Biochemist: I'd like to start from one serine. It sits in the Asp-Ser-Leu stretch of an acyl carrier protein from Streptococcus, where this protein family carries its phosphopantetheine arm. A nanobody is modelled against the surface around it. Residues are numbered sequentially along each chain.
The target sequence: MNIETRLLKLLSKNGFQITLDNLDYPLDFDSLRYMELLILIEEEFGFDLHESDFVELYTFKDLFEFVITEYEKNR
The starting nanobody, our first baseline: QVQLQESGGGSVQPGGSLTLSCAASGYTEDIKASGWFRQAPGKENEGVAAIRISNGITTYADSVKGRFTISRDNAKDTVYLRMNSLKPEDTAIYYCASVVLFPGSTSAEEYWGQGTQVTVSS

Predicted structure:
């Protein structure tokens, strides 16, 4: 299963209504929802995400590109 | 199961301070993040502050940055919200919430307290 599909399934399972058609949707979360998203990604893909990684993420598209890039570094 | 109990609510005048506490019990080792939400009369529930347990990273709603501080004690079972420079618009029921992720799970579980009232008025 490719990374985009895994990420979409993770988001859907946890109540995020994101598809490939609305990736320009902003990452404007409340405080806890944002923390939840980061924790889920770290556990699913085995990353260690740092606060500096988030500074330039504004949309779900930015998040998808970030996750794909990080995963491919460890292939 | 995780159980959350808030305390510390009350009434203060504008400019005053309060500290809310959220004591957790049960499967507390699987709590990954905790936070505070609030709901004012006639408004939707909004996130106020959150803290990530493993590394202590915090986030805040723009409306409370510089005035509110989220923290936890060394025992790791109690989370606090110190609220300074309170304004009438901070009046709301404040809820503690925690995100739990069990090993091997791909679904997070959210647990909520019963709420504590904060009222800011002259």

Structural biologist: That serine is S31 of the target. Around it are greasy residues (L32, M35, I39, L40) and many acidic ones (E36, E42, E43, E51), with the basic K9, K13 and R33 nearby. One caution: everything said here about structure or binding is computed, and none of it has been measured.

Biochemist: The first variant pairs K to F at position 32 in CDR1 with A to F at position 108 in CDR3. K32 lies against target I39. A108 contacts E36 and L40, and its backbone hydrogen-bonds to N14. Real talk, is this pair predicted to be bad news for binding?

Structural biologist: Yes, binding is predicted to suffer, so the baseline stays. The model finds no reliable placement for either phenylalanine, so there are no new contacts to read. Two bulky rings may fit poorly here, but the pair can't say which mutation does the harm.

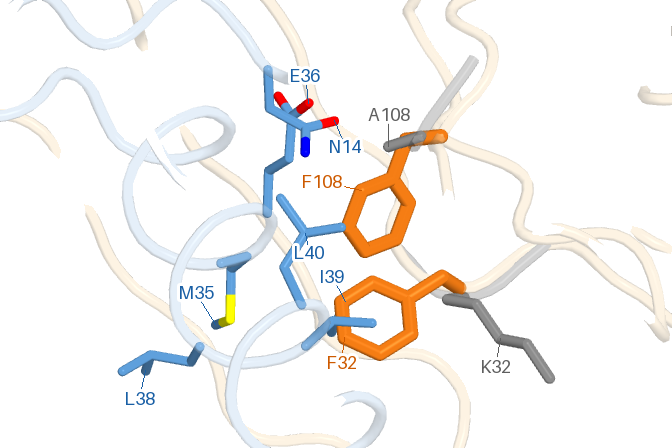
Binder mutations K to F at position 32 and A to F at position 108, laid onto the earlier design's pose, with old side chains gray, new ones orange and target residues N14, M35, E36, L38, I39 and L40 blue. Each close-up shows one of several predicted models, with close polar atoms joined by dashes; the text counts only contacts that most of the models share.

Biochemist: Next is S to Y at position 107 in CDR3. S107 only grazes target K13 and N14. I only have budget for variants predicted to improve binding. Does this one qualify?

Structural biologist: It doesn't; predicted binding is flat, and the baseline is unchanged. Y107 does rest against K13, where the serine had little contact. That extra contact apparently brings no net benefit.

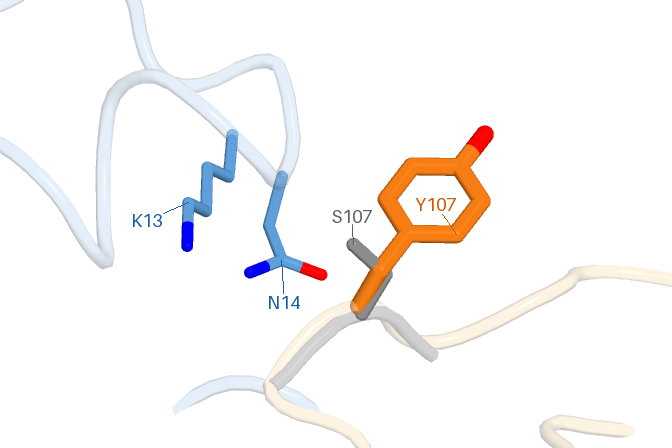
Binder mutation S to Y at position 107, with target residues K13 and N14.

Biochemist: Now S to N at position 34 in CDR1, where the serine just brushes target L32. I would be grateful to learn whether this variant is expected to keep, gain or lose binding.

Structural biologist: It is likely to keep it, so the baseline stays. N34 holds no steady contact with the target. The serine contributed little contact either, which probably explains the indifference.

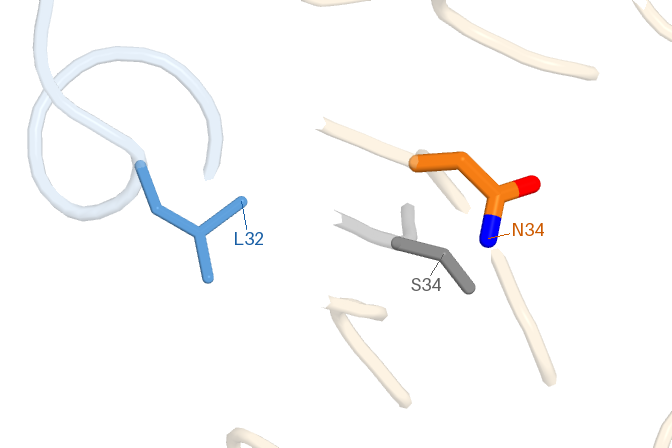
Binder mutation S to N at position 34, with target residue L32.

Biochemist: In CDR2, take I to Y at position 57. I57 sits against target E51. How is the predicted thermodynamic favourability of binding affected?

Structural biologist: It is predicted to go up, and this variant becomes the baseline. Y57 still rests against E51, and nearby N55 of the binder now hydrogen-bonds to that same glutamate. A polar-edged aromatic probably suits an acidic neighbour better than a purely greasy side chain does.

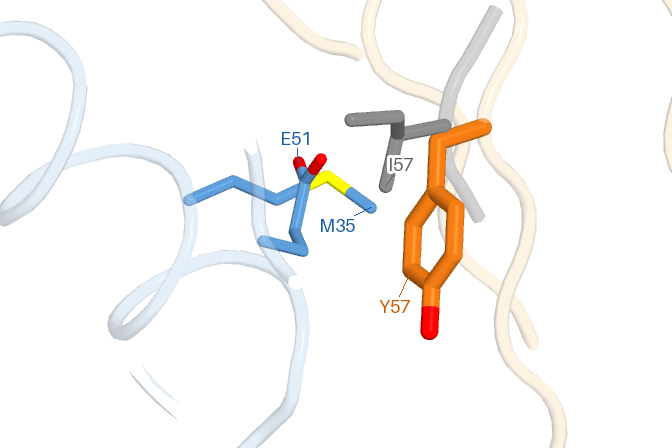
Binder mutation I to Y at position 57, with target residues M35 and E51.

Biochemist: On that new baseline, L to R at position 101 in CDR3. L101 covers target L40 and E43. Real talk, is this mutation predicted to be bad news for binding?

Structural biologist: Yes, binding is predicted to suffer, and the baseline stays. R101 still touches L40 and E43, and even adds a salt bridge with E43. The likely cost is placing a charge against greasy L40, which the salt bridge doesn't seem to repay.

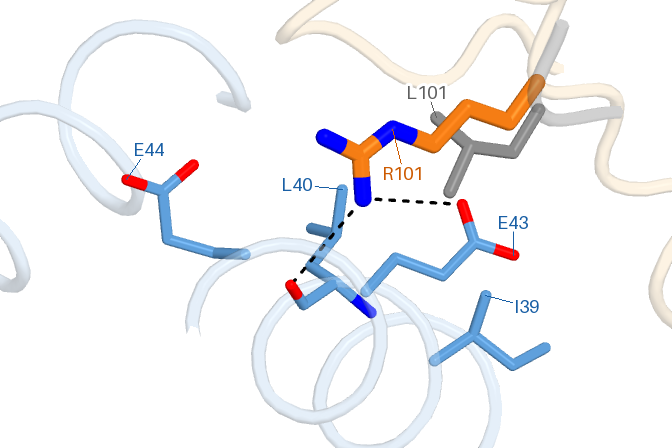
Binder mutation L to R at position 101, with target residues I39, L40, E43 and E44.

Biochemist: Back to position 34, this time S to E. The serine still only brushes target L32. With a budget reserved for predicted improvements, should I buy this one?

Structural biologist: It doesn't qualify; predicted binding is flat, and the baseline stays. E34 also makes only marginal contact with L32. Like asparagine before it, glutamate seems to sit too far from the action to matter.

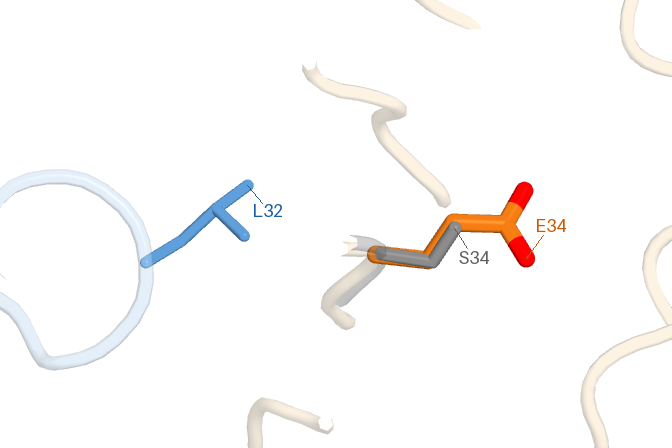
Binder mutation S to E at position 34, with target residue L32.

Biochemist: Another pair: G to F at position 35 in CDR1 and A to Y at position 108. G35 has slight contact with target L32. A108 touches E36 and keeps its backbone hydrogen bond to N14. Is this variant expected to keep, gain or lose binding?

Structural biologist: It is likely to lose binding, by a wide margin, so the baseline stays. Neither new side chain gets a dependable position. Added bulk is a plausible cause, though the pair doesn't show which mutation is responsible.

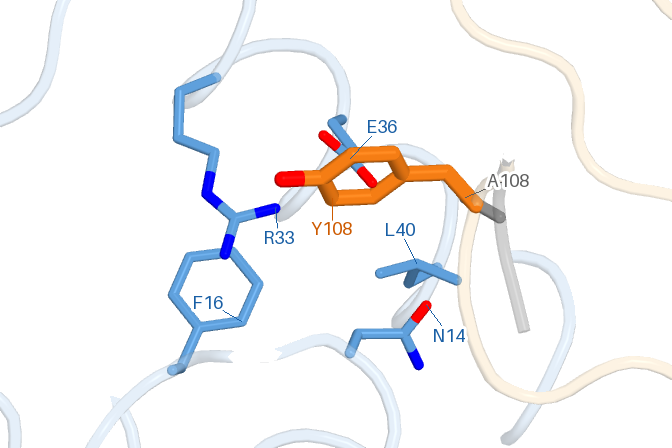
Binder mutation A to Y at position 108, laid onto the earlier design's pose, with target residues N14, F16, R33, E36 and L40.

Biochemist: Position 107 again, now S to V. The serine still has only slight contact with target K13 and N14. What happens to the predicted thermodynamic favourability of binding?

Structural biologist: It is predicted to go up, and this variant is the new baseline. V107 rests against K13, perhaps using the greasy part of that lysine. Tyrosine reached K13 too without a gain, so the contact alone can't explain the difference; valine's smaller size may help.

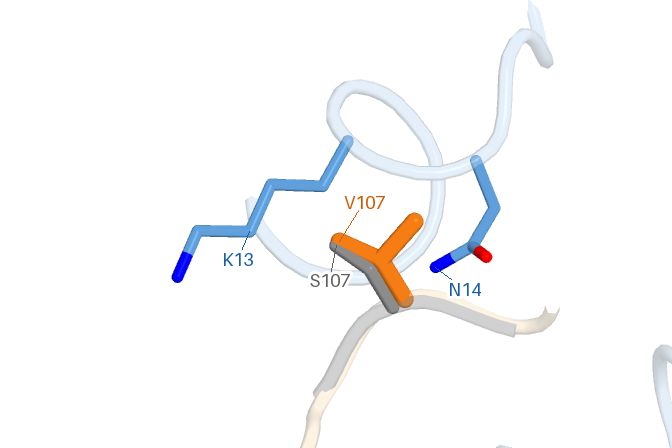
Binder mutation S to V at position 107, with target residues K13 and N14.

Biochemist: Next, R to Q at position 52 in CDR2, together with A to K at position 108. R52 contacts target M35, forms salt bridges with E42 and E51, and hydrogen-bonds to the backbone of L49. A108 touches E36 and L40, with its backbone bonded to N14. Real talk, is the pair predicted to be bad news?

Structural biologist: Yes, binding is predicted to suffer badly, and the baseline stays. Neither replacement is placed with confidence. Glutamine has no charge to offer the two glutamates, which may well matter, but the change at 108 could be just as guilty.

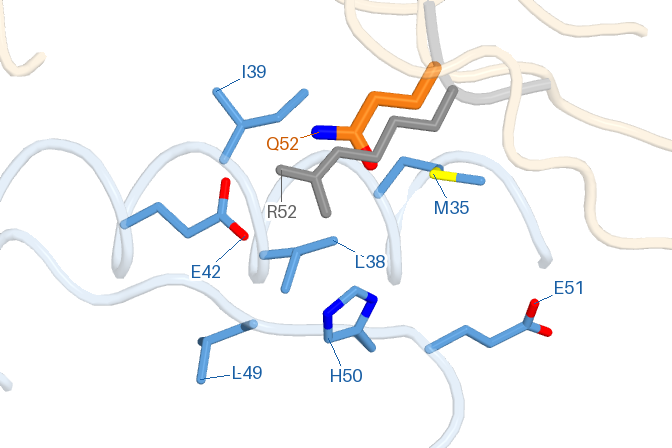
Binder mutation R to Q at position 52, with target residues M35, L38, I39, E42, L49, H50 and E51.

Biochemist: Then let's take A to Y at position 108 on its own. The alanine has the same contacts: E36, L40, and the backbone bond to N14. Does it earn a place in a budget for predicted gains?

Structural biologist: It doesn't; predicted binding goes down sharply, and the baseline stays. Yet Y108 looks busy: it keeps all those contacts, adds packing against N14, and hydrogen-bonds to R33 and E36. The contacts don't explain the loss. Strain from fitting a large ring where a methyl group sat is one possibility.

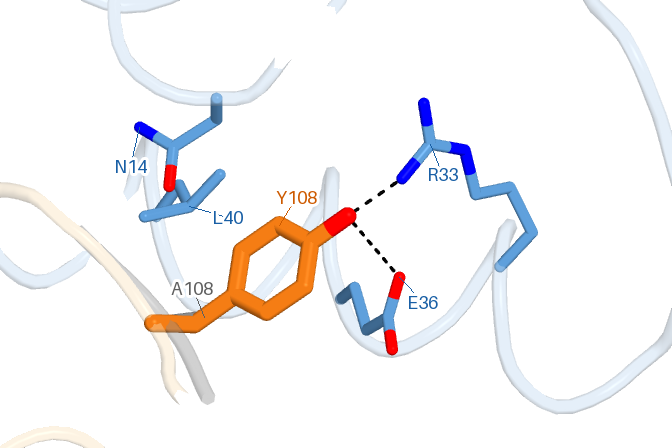
Binder mutation A to Y at position 108, with target residues N14, R33, E36 and L40.

Biochemist: A CDR3 pair now: T to M at position 106 and E to W at position 110. T106 hydrogen-bonds to target K13, and its backbone bonds to N14. E110 lies against E36, a like charge. Should we expect binding to be kept, gained or lost?

Structural biologist: The variant is likely to gain binding, and it becomes the baseline. M106 spreads over K9, L10 and K13 and keeps the backbone bond to N14. W110 covers L32, R33 and E36, and hydrogen-bonds to E36. A108 loses its contact with L40. More greasy contact and one less clash of charge probably help, but the two mutations can't be credited separately.

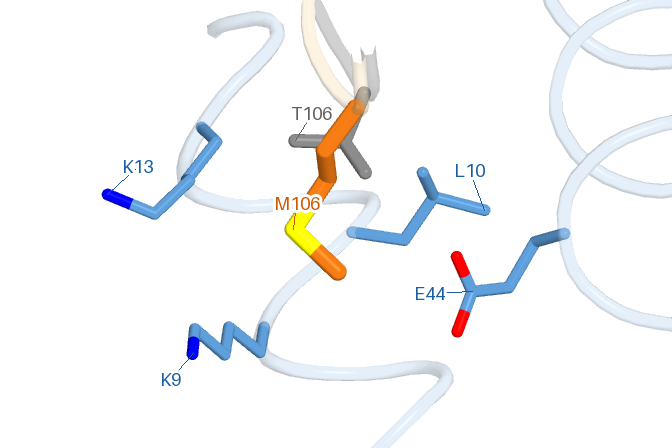
Binder mutation T to M at position 106, with target residues K9, L10, K13 and E44.

Biochemist: On that baseline, Y to K at position 57. Y57 contacts target H50 and E51. How does this affect the predicted thermodynamic favourability of binding?

Structural biologist: It is predicted to go down a long way, so the baseline keeps its tyrosine. K57 touches only H50, with no salt bridge to E51, and R52 loses its hydrogen bond to the backbone of L49. Lysine's charge apparently doesn't replace what the aromatic ring provided.

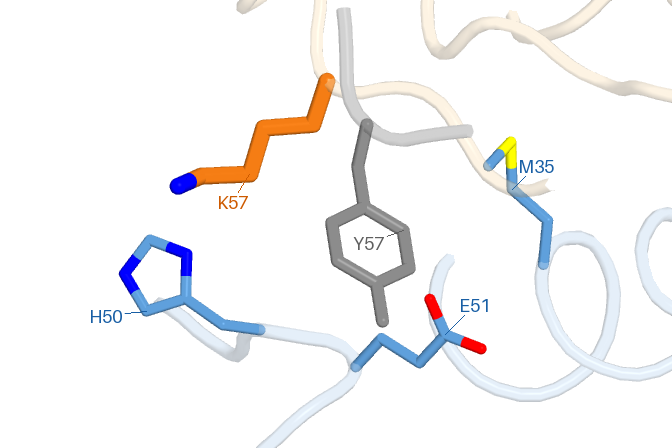
Binder mutation Y to K at position 57, with target residues M35, H50 and E51.

Biochemist: Another pair: K to W at position 32 and R to N at position 52. K32 rests against target I39. R52 contacts M35, bridges to E42 and E51, and bonds to the backbone of L49. Real talk, does the prediction call this bad news?

Structural biologist: Yes, very bad news: binding is predicted to fall steeply, and the baseline stays. Neither new residue has a trustworthy position. Losing the arginine's positive charge beside two glutamates is a reasonable suspect, but the tryptophan is not cleared.

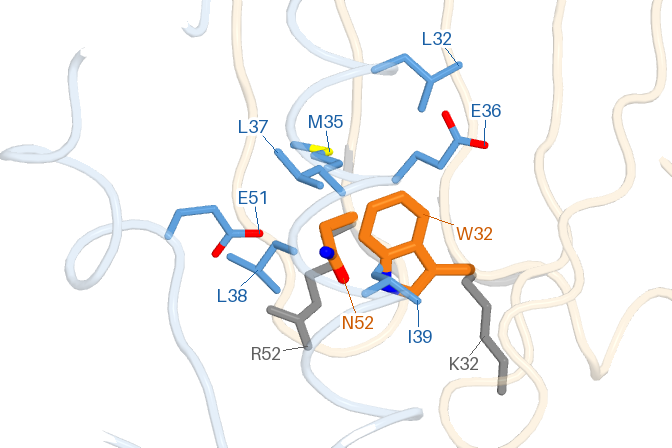
Binder mutations K to W at position 32 and R to N at position 52, laid onto the earlier design's pose, with target residues L32, M35, E36, L37, L38, I39 and E51.

Biochemist: A to L at position 50 in CDR2 is next. A50 nestles against target S31, L32 and M35. Does this variant qualify as a predicted improvement?

Structural biologist: It doesn't; predicted binding drops heavily, and the baseline stays. L50 keeps only M35. K32 gains a salt bridge with E43 and R52 reaches L38, but A33 loses M35, F37 loses D30, and R52 loses its bridge to E51. The larger side chain probably disturbs a close fit.

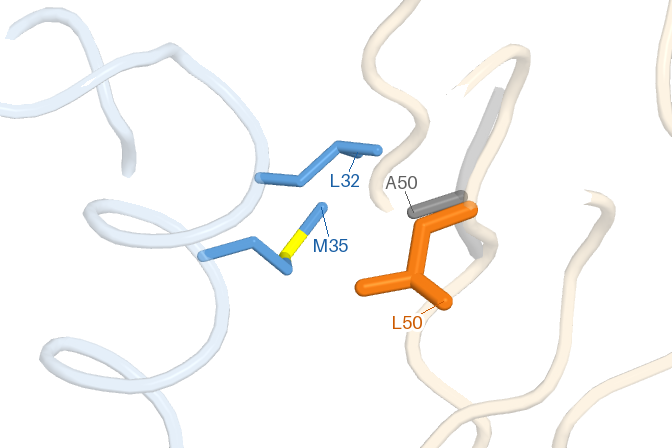
Binder mutation A to L at position 50, with the old binder laid onto the new pose and target residues L32 and M35.

Biochemist: And A to Y at position 97 in CDR3, where the alanine barely meets target L32? Is it expected to keep, gain or lose binding?

Structural biologist: It is likely to lose binding, and by a lot, so the baseline stays. Y97 contacts L32 and M35, but the whole pose shifts. K32 gains a salt bridge with E43 and A33 reaches I39, while F37 loses D30 and A50 loses S31 and L32. The ring's bulk probably forces that shift.

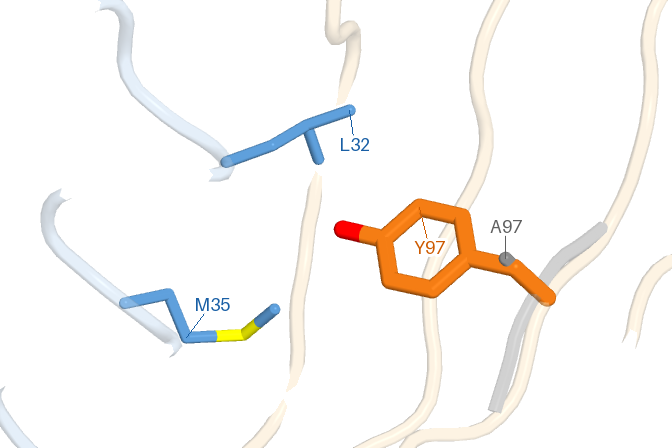
Binder mutation A to Y at position 97, with the old binder laid onto the new pose and target residues L32 and M35.

Biochemist: Consider T to G at position 59 in CDR2. T59 hydrogen-bonds to target S31 and lies against M35. What is the predicted effect on the thermodynamic favourability of binding?

Structural biologist: It is predicted to go up, and this variant becomes the baseline. G59 has only faint contact with S31 and M35, so the contacts don't explain the gain; on paper, the interface loses something here.

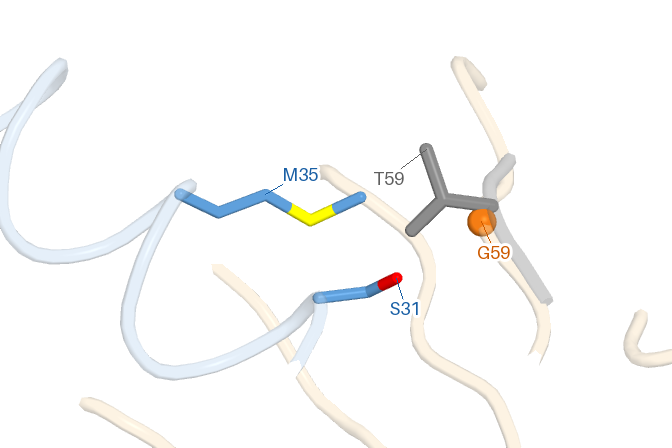
Binder mutation T to G at position 59, with target residues S31 and M35.

Biochemist: So where does the baseline end up?

Structural biologist: At the T59G variant, the best design overall, predicted to bind far better than the start. It carries I57Y, T59G, T106M, S107V and E110W.
The final sequence: QVQLQESGGGSVQPGGSLTLSCAASGYTEDIKASGWFRQAPGKENEGVAAIRISNGYTGYADSVKGRFTISRDNAKDTVYLRMNSLKPEDTAIYYCASVVLFPGSMVAEWYWGQGTQVTVSS

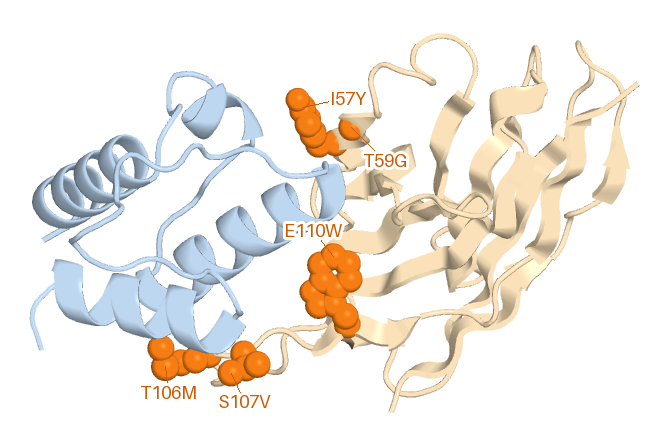
The whole final complex, with the target pale blue, the binder pale orange, and the side chains that differ from the start shown as orange spheres.

Biochemist: What does this target want from a binder, then?

Structural biologist: The predictions favor small residues where the fit is close. Keep alanine at 50, 97 and 108: leucine at 50 and tyrosine at 97 or 108 each look costly alone, even when they add contacts. At 101, keep a greasy leucine over L40, since arginine loses despite its salt bridge.

At 57, favor tyrosine beside E51, over both isoleucine and lysine. At 107, a compact greasy valine over K13 looks better than serine, while tyrosine shows no gain over serine. Methionine at 106 and tryptophan at 110 are favored as a pair, covering K9, L10 and K13 on one side and L32, R33 and E36 on the other; their separate shares are unknown.

Biochemist: And the charges?

Structural biologist: Keep R52, which answers E42 and E51. Both variants that remove it are predicted to do far worse, though each carries a second mutation, so that advice is provisional. The same goes for keeping K32 and G35, which were changed only in pairs. Position 34 seems tolerant and offers little to gain. Glycine at 59 is favored, but without a clear reason, so I wouldn't build a general rule on it.